Engineer: Which surface of the target does this antibody Fv cover?

Analyst: Mainly a strand and adjoining loop near the C-terminal end of a right-handed beta helix domain-containing protein from Methanobrevibacter cuticularis. Every structure and outcome here is computed, not measured.

Engineer: The target sequence is: MIKSKTNGIIGHGNQNLFSKNRVSGNRIYGIQSSGNKNIISKNIANKNKHHGIKINGDKNKVTGNFARLCRIHGMKIEGDHNTVTGNKLGKKLNKRICVYGYKNNIKKNKA

The starting heavy and light chains, each numbered sequentially, are: VH: EVQLQESGPSLVKPSQTLSLTCSVTGVSILFYINNWIRKFPGNKFEYMGYINPEEEIFYNPSLKSRISFTRDTSKNQFYLKLNSVTTEDTATYYCAIQNLEIWGAGTTVTVSS VL: DVVMTQSPVSLPVSLGDQASISCRSSQSLVDSNGKNYNHWFLQKPGQSPKLLIYKVSNRDSGVPDRFSGSGSGTDFTFKISRVEAEDLGVYFCFQSLQLPITFGGGTKLEIK

Here is the predicted structure of the unmutated complex.
Amino acid sequence: MIKSKTNGIIGHGNQNLFSKNRVSGNRIYGIQSSGNKNIISKNIANKNKHHGIKINGDKNKVTGNFARLCRIHGMKIEGDHNTVTGNKLGKKLNKRICVYGYKNNIKKNKA
Amino acid sequence: EVQLQESGPSLVKPSQTLSLTCSVTGVSILFYINNWIRKFPGNKFEYMGYINPEEEIFYNPSLKSRISFTRDTSKNQFYLKLNSVTTEDTATYYCAIQNLEIWGAGTTVTVSS
Amino acid sequence: DVVMTQSPVSLPVSLGDQASISCRSSQSLVDSNGKNYNHWFLQKPGQSPKLLIYKVSNRDSGVPDRFSGSGSGTDFTFKISRVEAEDLGVYFCFQSLQLPITFGGGTKLEIK
Repeated sequence: MIKSKTNGIIGHGNQNLFSKNRVSGNRIYGIQSSGNKNIISKNIANKNKHHGIKINGDKNKVTGNFARLCRIHGMKIEGDHNTVTGNKLGKKLNKRICVYGYKNNIKKNKA
Repeated sequence: EVQLQESGPSLVKPSQTLSLTCSVTGVSILFYINNWIRKFPGNKFEYMGYINPEEEIFYNPSLKSRISFTRDTSKNQFYLKLNSVTTEDTATYYCAIQNLEIWGAGTTVTVSS
Repeated sequence: DVVMTQSPVSLPVSLGDQASISCRSSQSLVDSNGKNYNHWFLQKPGQSPKLLIYKVSNRDSGVPDRFSGSGSGTDFTFKISRVEAEDLGVYFCFQSLQLPITFGGGTKLEIK
């Protein structure tokens, strides 16, 4: 994956897998995913100028990612029934994860 | 298990400031929308406003000059102040998170001389 | 503000009957993605409000499948297919598309 001046990875669609990518240092997002039932796992999305990982959609699984030192938030989740677990997001705690939507499972995310 | 609990005075005199606390366990308030709602006698609910995870605040325009929200994330609490209360502010006050997904049990506040 | 009009105000039923509650909004509740932001909750005496249905037809966790919602735009319906004693209380619709969030006046479900 090539670091870009805007976003690292932009995904549209459902049931995609984004795993083990290095998407750090991008101007906006490390990963931006739109759609349902996508899996975003074990990616390294540090030092992005906005969010490390941006999710728009339902029933996505976001596990085991690093999103440290991102300027705004490590992650922003907009949608329902997403699972966001086991991610490492950085030490400044008041902006690590933003969750908008119903029935999202946000557990075991660490600094 | 996520739990919300409101606390504060049950009786406040007119012209005083009502101060309420919402204590949250089971999740961090940092990640969710933090809301205040009240229910008047007669089953009439009124949305008072929020602080969201991006630290943006909305106040219902009907209350804007009298209301303020703050929070203490180290205590996992968020707060309501309503200035210059009148008997028309008598209600049960609730806190809730997200788009009213989980509510506290409410605390009844009477404004009376 | 979006006005939410709920009917009936009181709904006496026998156990086992179907119950149906109407909610109408003064403005469309559809966002640019076609999602409708009409929701339903129940409040039993002395208890916290409990979300039942979100975004028209999605049941919250633990809500029995005898509860359902339907509708779009400005007209929404909540139904209980077989009323049980634990279903008694006051049902409210609300919208979250536009701020402030606004609520229906409630429907008291009671045994006749």

Weaker or stronger in the predictions: the binder with heavy Leu30 to Phe in CDR-H1 and light Phe94 to Trp in CDR-L3?

Analyst: Far weaker, by prediction. Heavy Leu30 rests on target Leu93, and light Phe94 grazes target Tyr102. With both enlarged, no reliable complex emerges. Crowding is plausible, but either could be responsible.

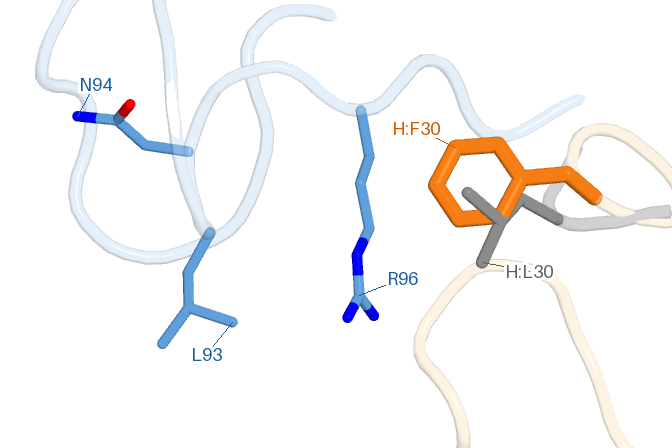
Heavy Leu30 to Phe near target Leu93 and Arg96, with the old side chain gray, the new orange and target residues blue. These views use one predicted model apiece and draw its polar contacts as dashes; the text goes by what most predictions agree on, which may be fewer bonds.

Engineer: Is the variant with heavy Glu55 to Asp, in CDR-H2, predicted to bind less well than the parent sequence?

Analyst: No, better binding is predicted, so it carries forward. Glutamate brushes target Asn94 and Lys95, while the shorter aspartate has no lasting contact. Heavy Tyr32 now packs against target Val99, though the link is unclear.

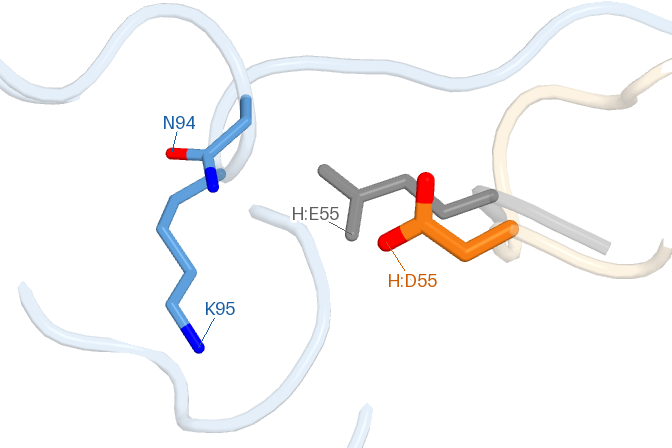
Heavy Glu55 to Asp beside target Asn94 and Lys95.

Engineer: Does the variant with heavy Phe31 to Trp in CDR-H1 and light Asp60 to Glu in CDR-L2 retain less predicted affinity?

Analyst: Yes, far less is predicted. Heavy Phe31 lies against target Leu93, Arg96 and Ile97 and forms a backbone hydrogen bond with Val99. Light Asp60 pairs with target Lys103. Both substitutions keep the chemistry but add size, and the variant finds no convincing placement.

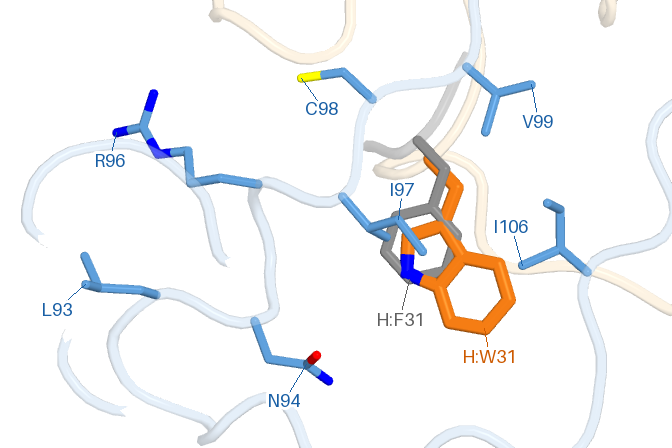
Heavy Phe31 to Trp among target Leu93, Arg96, Ile97 and Val99.

Engineer: Weaker or stronger, as modelled, with heavy Tyr32 to Val, in CDR-H1, and light Asp60 to Gly?

Analyst: Stronger in the model, and both are kept. Heavy Val32 only skims target Val99 and Ile106. Salt bridges disappear from light Asp60 and heavy Glu101 to target Lys103, and from light Lys35 to target Asp58. Heavy Gln98 also loses its bond to target Gly101. However, heavy Val27 gains packing on target Ile106, heavy Phe31 reaches target Asn109, and light Arg59 bonds through its backbone to target Lys103. The smaller residues may let the loops settle differently.

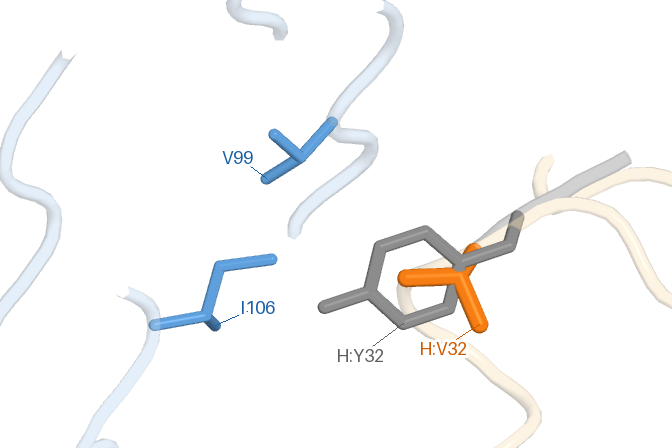
Heavy Tyr32 to Val beside target Val99 and Ile106.

Engineer: Is poorer binding expected from light His39 to Tyr, in CDR-L1?

Analyst: Yes, weaker binding is predicted. Either ring packs against target Tyr102, but heavy Phe31 loses target Asn109 and heavy Glu54 loses target His73. The larger ring may nudge the whole binder.

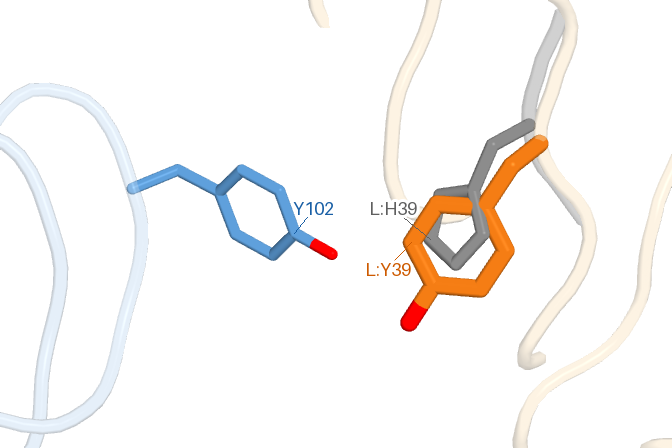
Light His39 to Tyr against target Tyr102.

Engineer: Does combining heavy Asn52 to Met, heavy Glu101 to Ile and light Ser61 to Tyr leave less computed affinity?

Analyst: Yes, much less is expected. Heavy Glu101, in CDR-H3, packs on target Tyr102 and hydrogen-bonds to the Lys103 backbone, a bond isoleucine's side chain cannot make. Heavy Asn52 and light Ser61 only graze target Tyr100 and Lys103, respectively. The variant has no dependable pose, so the effects cannot be separated.

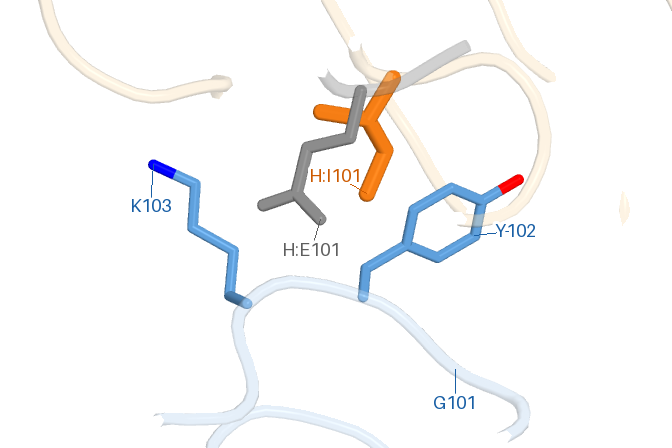
Heavy Glu101 to Ile near target Gly101, Tyr102 and Lys103.

Engineer: Weaker or stronger, as computed, with heavy Asp55 back to Glu?

Analyst: Neither, by prediction, so aspartate stays. Glutamate reaches target Arg96 for a salt bridge that aspartate lacks, perhaps too exposed to water to help. Aspartate's earlier advantage seems to depend on the surrounding sequence.

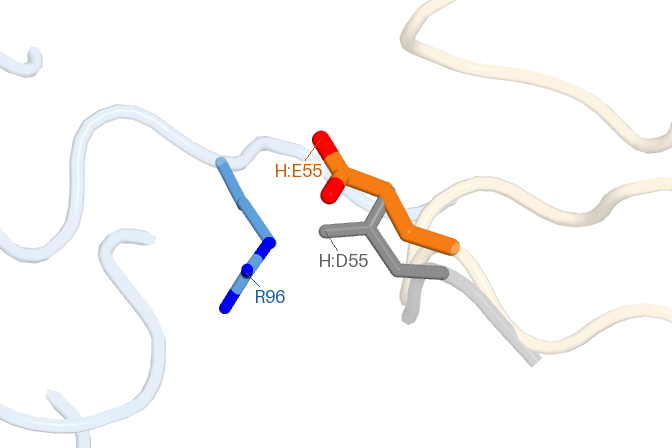
Heavy Asp55 to Glu beside target Arg96.

Engineer: Is the variant with light Tyr54 to Val, in the framework, expected to bind less well?

Analyst: Yes, far weaker binding is predicted, with no credible complex. The tyrosine hydrogen-bonds to target His81 and packs against Tyr102 and Lys103. Valine has neither its reach nor its hydroxyl, and this lone substitution suggests that the ring supports the interface.

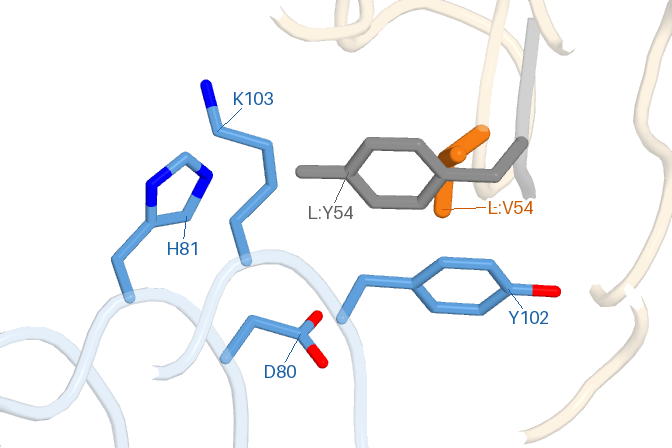
Light Tyr54 to Val near target His81, Tyr102 and Lys103.

Engineer: Does heavy Pro53 to Leu, in CDR-H2, with heavy Glu101 to Asp retain less predicted affinity?

Analyst: Yes, much less in the model, which cannot place the binder reliably. Heavy Pro53 sits against target Cys98 and Tyr100. Leucine could disturb that fit, or the shorter aspartate could fall short of the target Lys103 backbone.

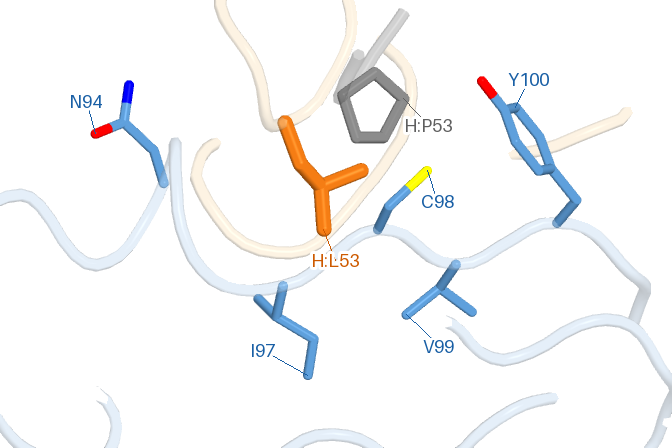
Heavy Pro53 to Leu near target Cys98 and Tyr100.

Engineer: Weaker or stronger, by prediction, with heavy Leu30 to Ile and heavy Glu101 to Pro?

Analyst: Far weaker, as computed. Heavy position 30 is marginal either way, brushing target Ile97. Proline gives up the packing on target Tyr102 and the bond to Lys103. Heavy Gln98 trades its bond to target Val99 for Asn104, heavy Asn99 gains target Gly101, and light Leu51 and Arg59 lose their contacts. That suggests a rearranged CDR-H3, though proline is not tested alone.

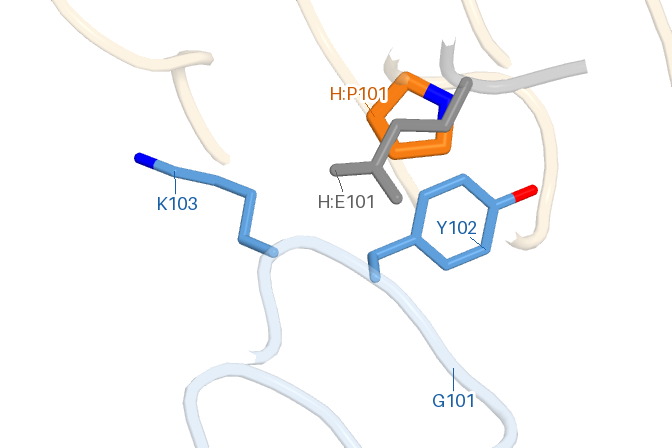
Heavy Glu101 to Pro near target Tyr102 and Lys103.

Engineer: Is poorer binding predicted for heavy Val32 back to Tyr with heavy Asn52 to Tyr?

Analyst: Yes, far poorer binding is expected, without a settled pose. Heavy Val32 skims target Val99 and Ile106, and heavy Asn52 skims target Tyr100. Earlier parents accommodate heavy Tyr32, so crowding at heavy position 52 is a suspect, but unproven.

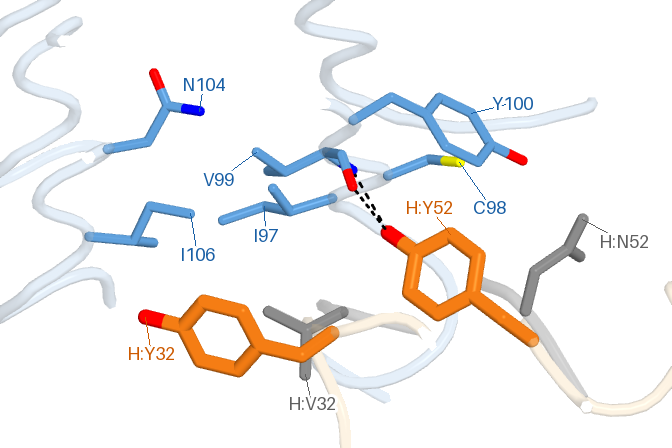
Heavy Val32 to Tyr and Asn52 to Tyr near target Val99, Tyr100 and Ile106.

Engineer: Does heavy Val27 to Gln in CDR-H1 with light Arg59 to Glu in CDR-L2 retain less modelled affinity?

Analyst: No, about the same is predicted, and the parent sequence stands. Glutamine replaces packing on target Ile106 with a bond to its backbone. Light position 59 bonds to target Lys103 through its own backbone, which may explain why charge reversal is tolerated. In CDR-H3, bonds to target Val99 and Tyr102 give way to contact with Gly101.

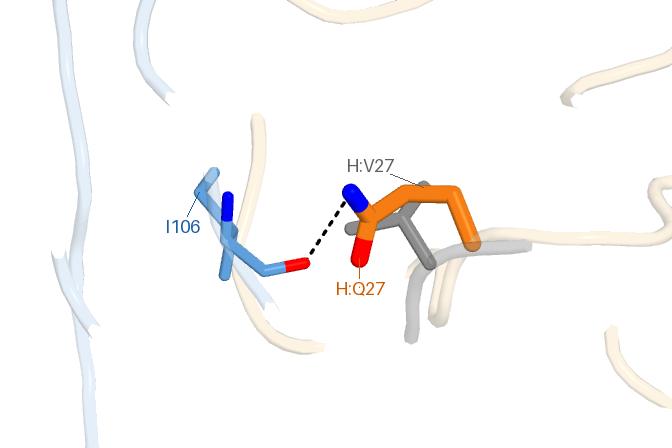
Heavy Val27 to Gln beside target Ile106.

Engineer: Weaker or stronger, as modelled, with heavy Phe31 to Gln and heavy Ile33 to Leu, both in CDR-H1?

Analyst: Much weaker, by prediction. Glutamine keeps target Ile97 and the backbone bond to Val99 but loses Ile106 and Asn109. Heavy Val27 also leaves target Ile106, while light Lys35 regains target Asp58. Leucine still packs on target Tyr100, so lost aromatic coverage is the likelier cause, though leucine may contribute.

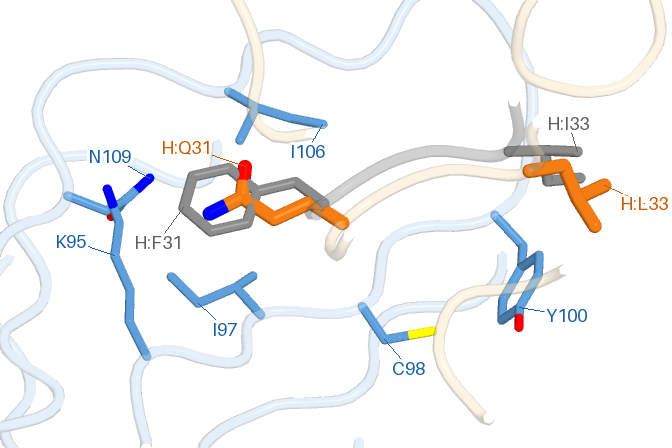
Heavy Phe31 to Gln and Ile33 to Leu near target Ile97, Tyr100, Ile106 and Asn109.

Engineer: Is the variant with heavy Ile33 to Leu, light Tyr54 to Leu and light Lys55 to Thr expected to bind less well?

Analyst: Yes, far weaker binding is predicted, and no trustworthy pose remains. Heavy Ile33 covers target Tyr100, while both light residues pack on target Tyr102. Threonine cannot replace light Lys55's salt bridge to target Asp80. Losing the light Tyr54 ring might suffice, as the valine variant suggests.

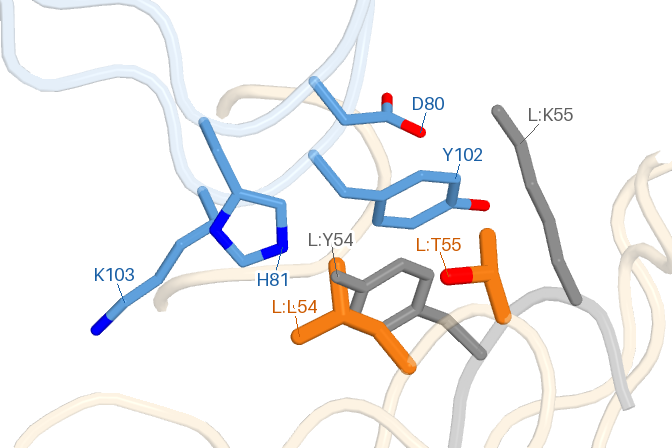
Light Tyr54 to Leu and Lys55 to Thr near target Asp80, His81, Tyr102 and Lys103.

Engineer: Does the variant with heavy Leu30 to Asn, heavy Asp55 to Glu and light Ser61 to Arg retain less computed affinity?

Analyst: No, it is predicted to hold more, and becomes the parent sequence. In CDR-L2, light Arg61 packs along target Lys103 and hydrogen-bonds to the Asn104 backbone, where serine only grazes Lys103. Heavy Asn30 merely brushes target Ile97, and heavy Glu55 has no stable partner. Arginine's reach is the likeliest explanation, although no variant isolates it.

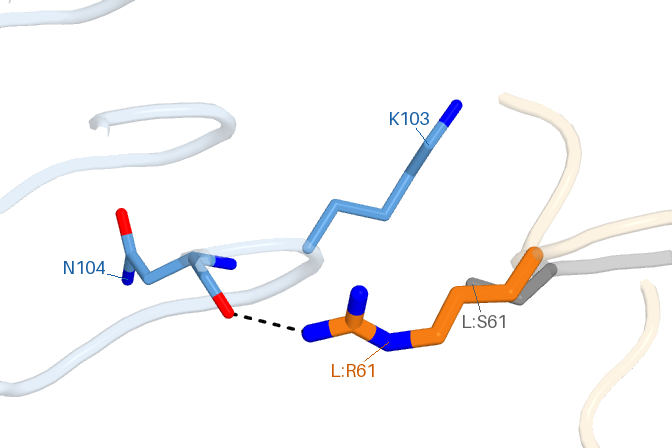
Light Ser61 to Arg beside target Lys103 and Asn104.

Engineer: Weaker or stronger, by prediction, with heavy Gly26 to Asn, heavy Asn52 to Gln and light Gly60 to Gln?

Analyst: Far weaker in the model, with no clear binding position. The original residues lightly touch target Ile106, Tyr100 and Lys103, respectively. Each substitution adds bulk, and replacing glycine restricts the backbone, but these faint contacts identify no culprit.

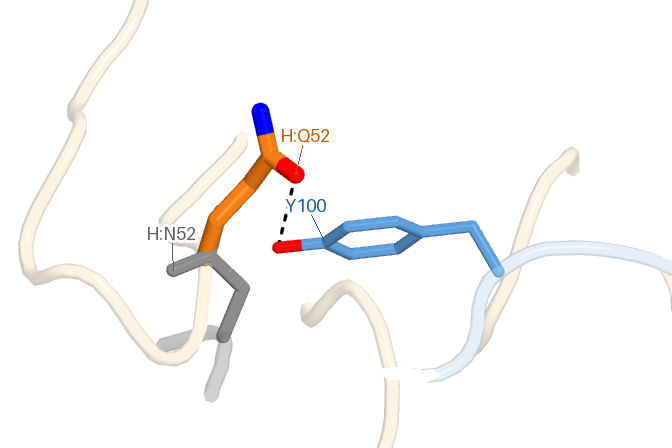
Heavy Asn52 to Gln beside target Tyr100.

Engineer: Which design is best overall?

Analyst: The one carrying heavy Asn30, heavy Val32, light Gly60 and light Arg61, with heavy Glu55 restored. Its predicted binding is far better than the start's, and its modelled interface is moderately confident. The sequence is: VH: EVQLQESGPSLVKPSQTLSLTCSVTGVSINFVINNWIRKFPGNKFEYMGYINPEEEIFYNPSLKSRISFTRDTSKNQFYLKLNSVTTEDTATYYCAIQNLEIWGAGTTVTVSS VL: DVVMTQSPVSLPVSLGDQASISCRSSQSLVDSNGKNYNHWFLQKPGQSPKLLIYKVSNRGRGVPDRFSGSGSGTDFTFKISRVEAEDLGVYFCFQSLQLPITFGGGTKLEIK

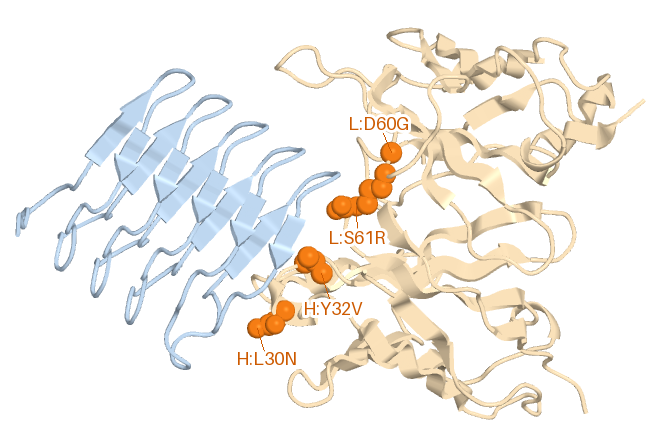
The final complex, with the target pale blue, the binder pale orange and side chains that differ from the start as orange spheres.

Engineer: What does this target want from a binder?

Analyst: The predictions favor close packing and backbone hydrogen bonds along target Ile97 to Asn104. Heavy Phe31 supplies a ring against target Ile97 and a backbone bond to Val99, while compact heavy Ile33 and Pro53 cover target Tyr100. Target Tyr102 is surrounded by light His39, Leu51, Tyr54 and Lys55 and heavy Asn99 and Glu101, with the clearest evidence for keeping light Tyr54 and His39.

Polar side chains at heavy Gln98, heavy Glu101 and light Arg61 reach the target backbone. Heavy Glu54 and light Lys55 complement target Lys76 and Asp80, though an added salt bridge need not help. Small residues appear suitable at heavy 32 and light 60.

The predictions disfavor aliphatic replacements for light Tyr54 and a larger ring at light 39. Less certainly, since those substitutions come in combinations, they discourage enlarging heavy Asn52 or replacing heavy Phe31, Ile33, Pro53 or Glu101.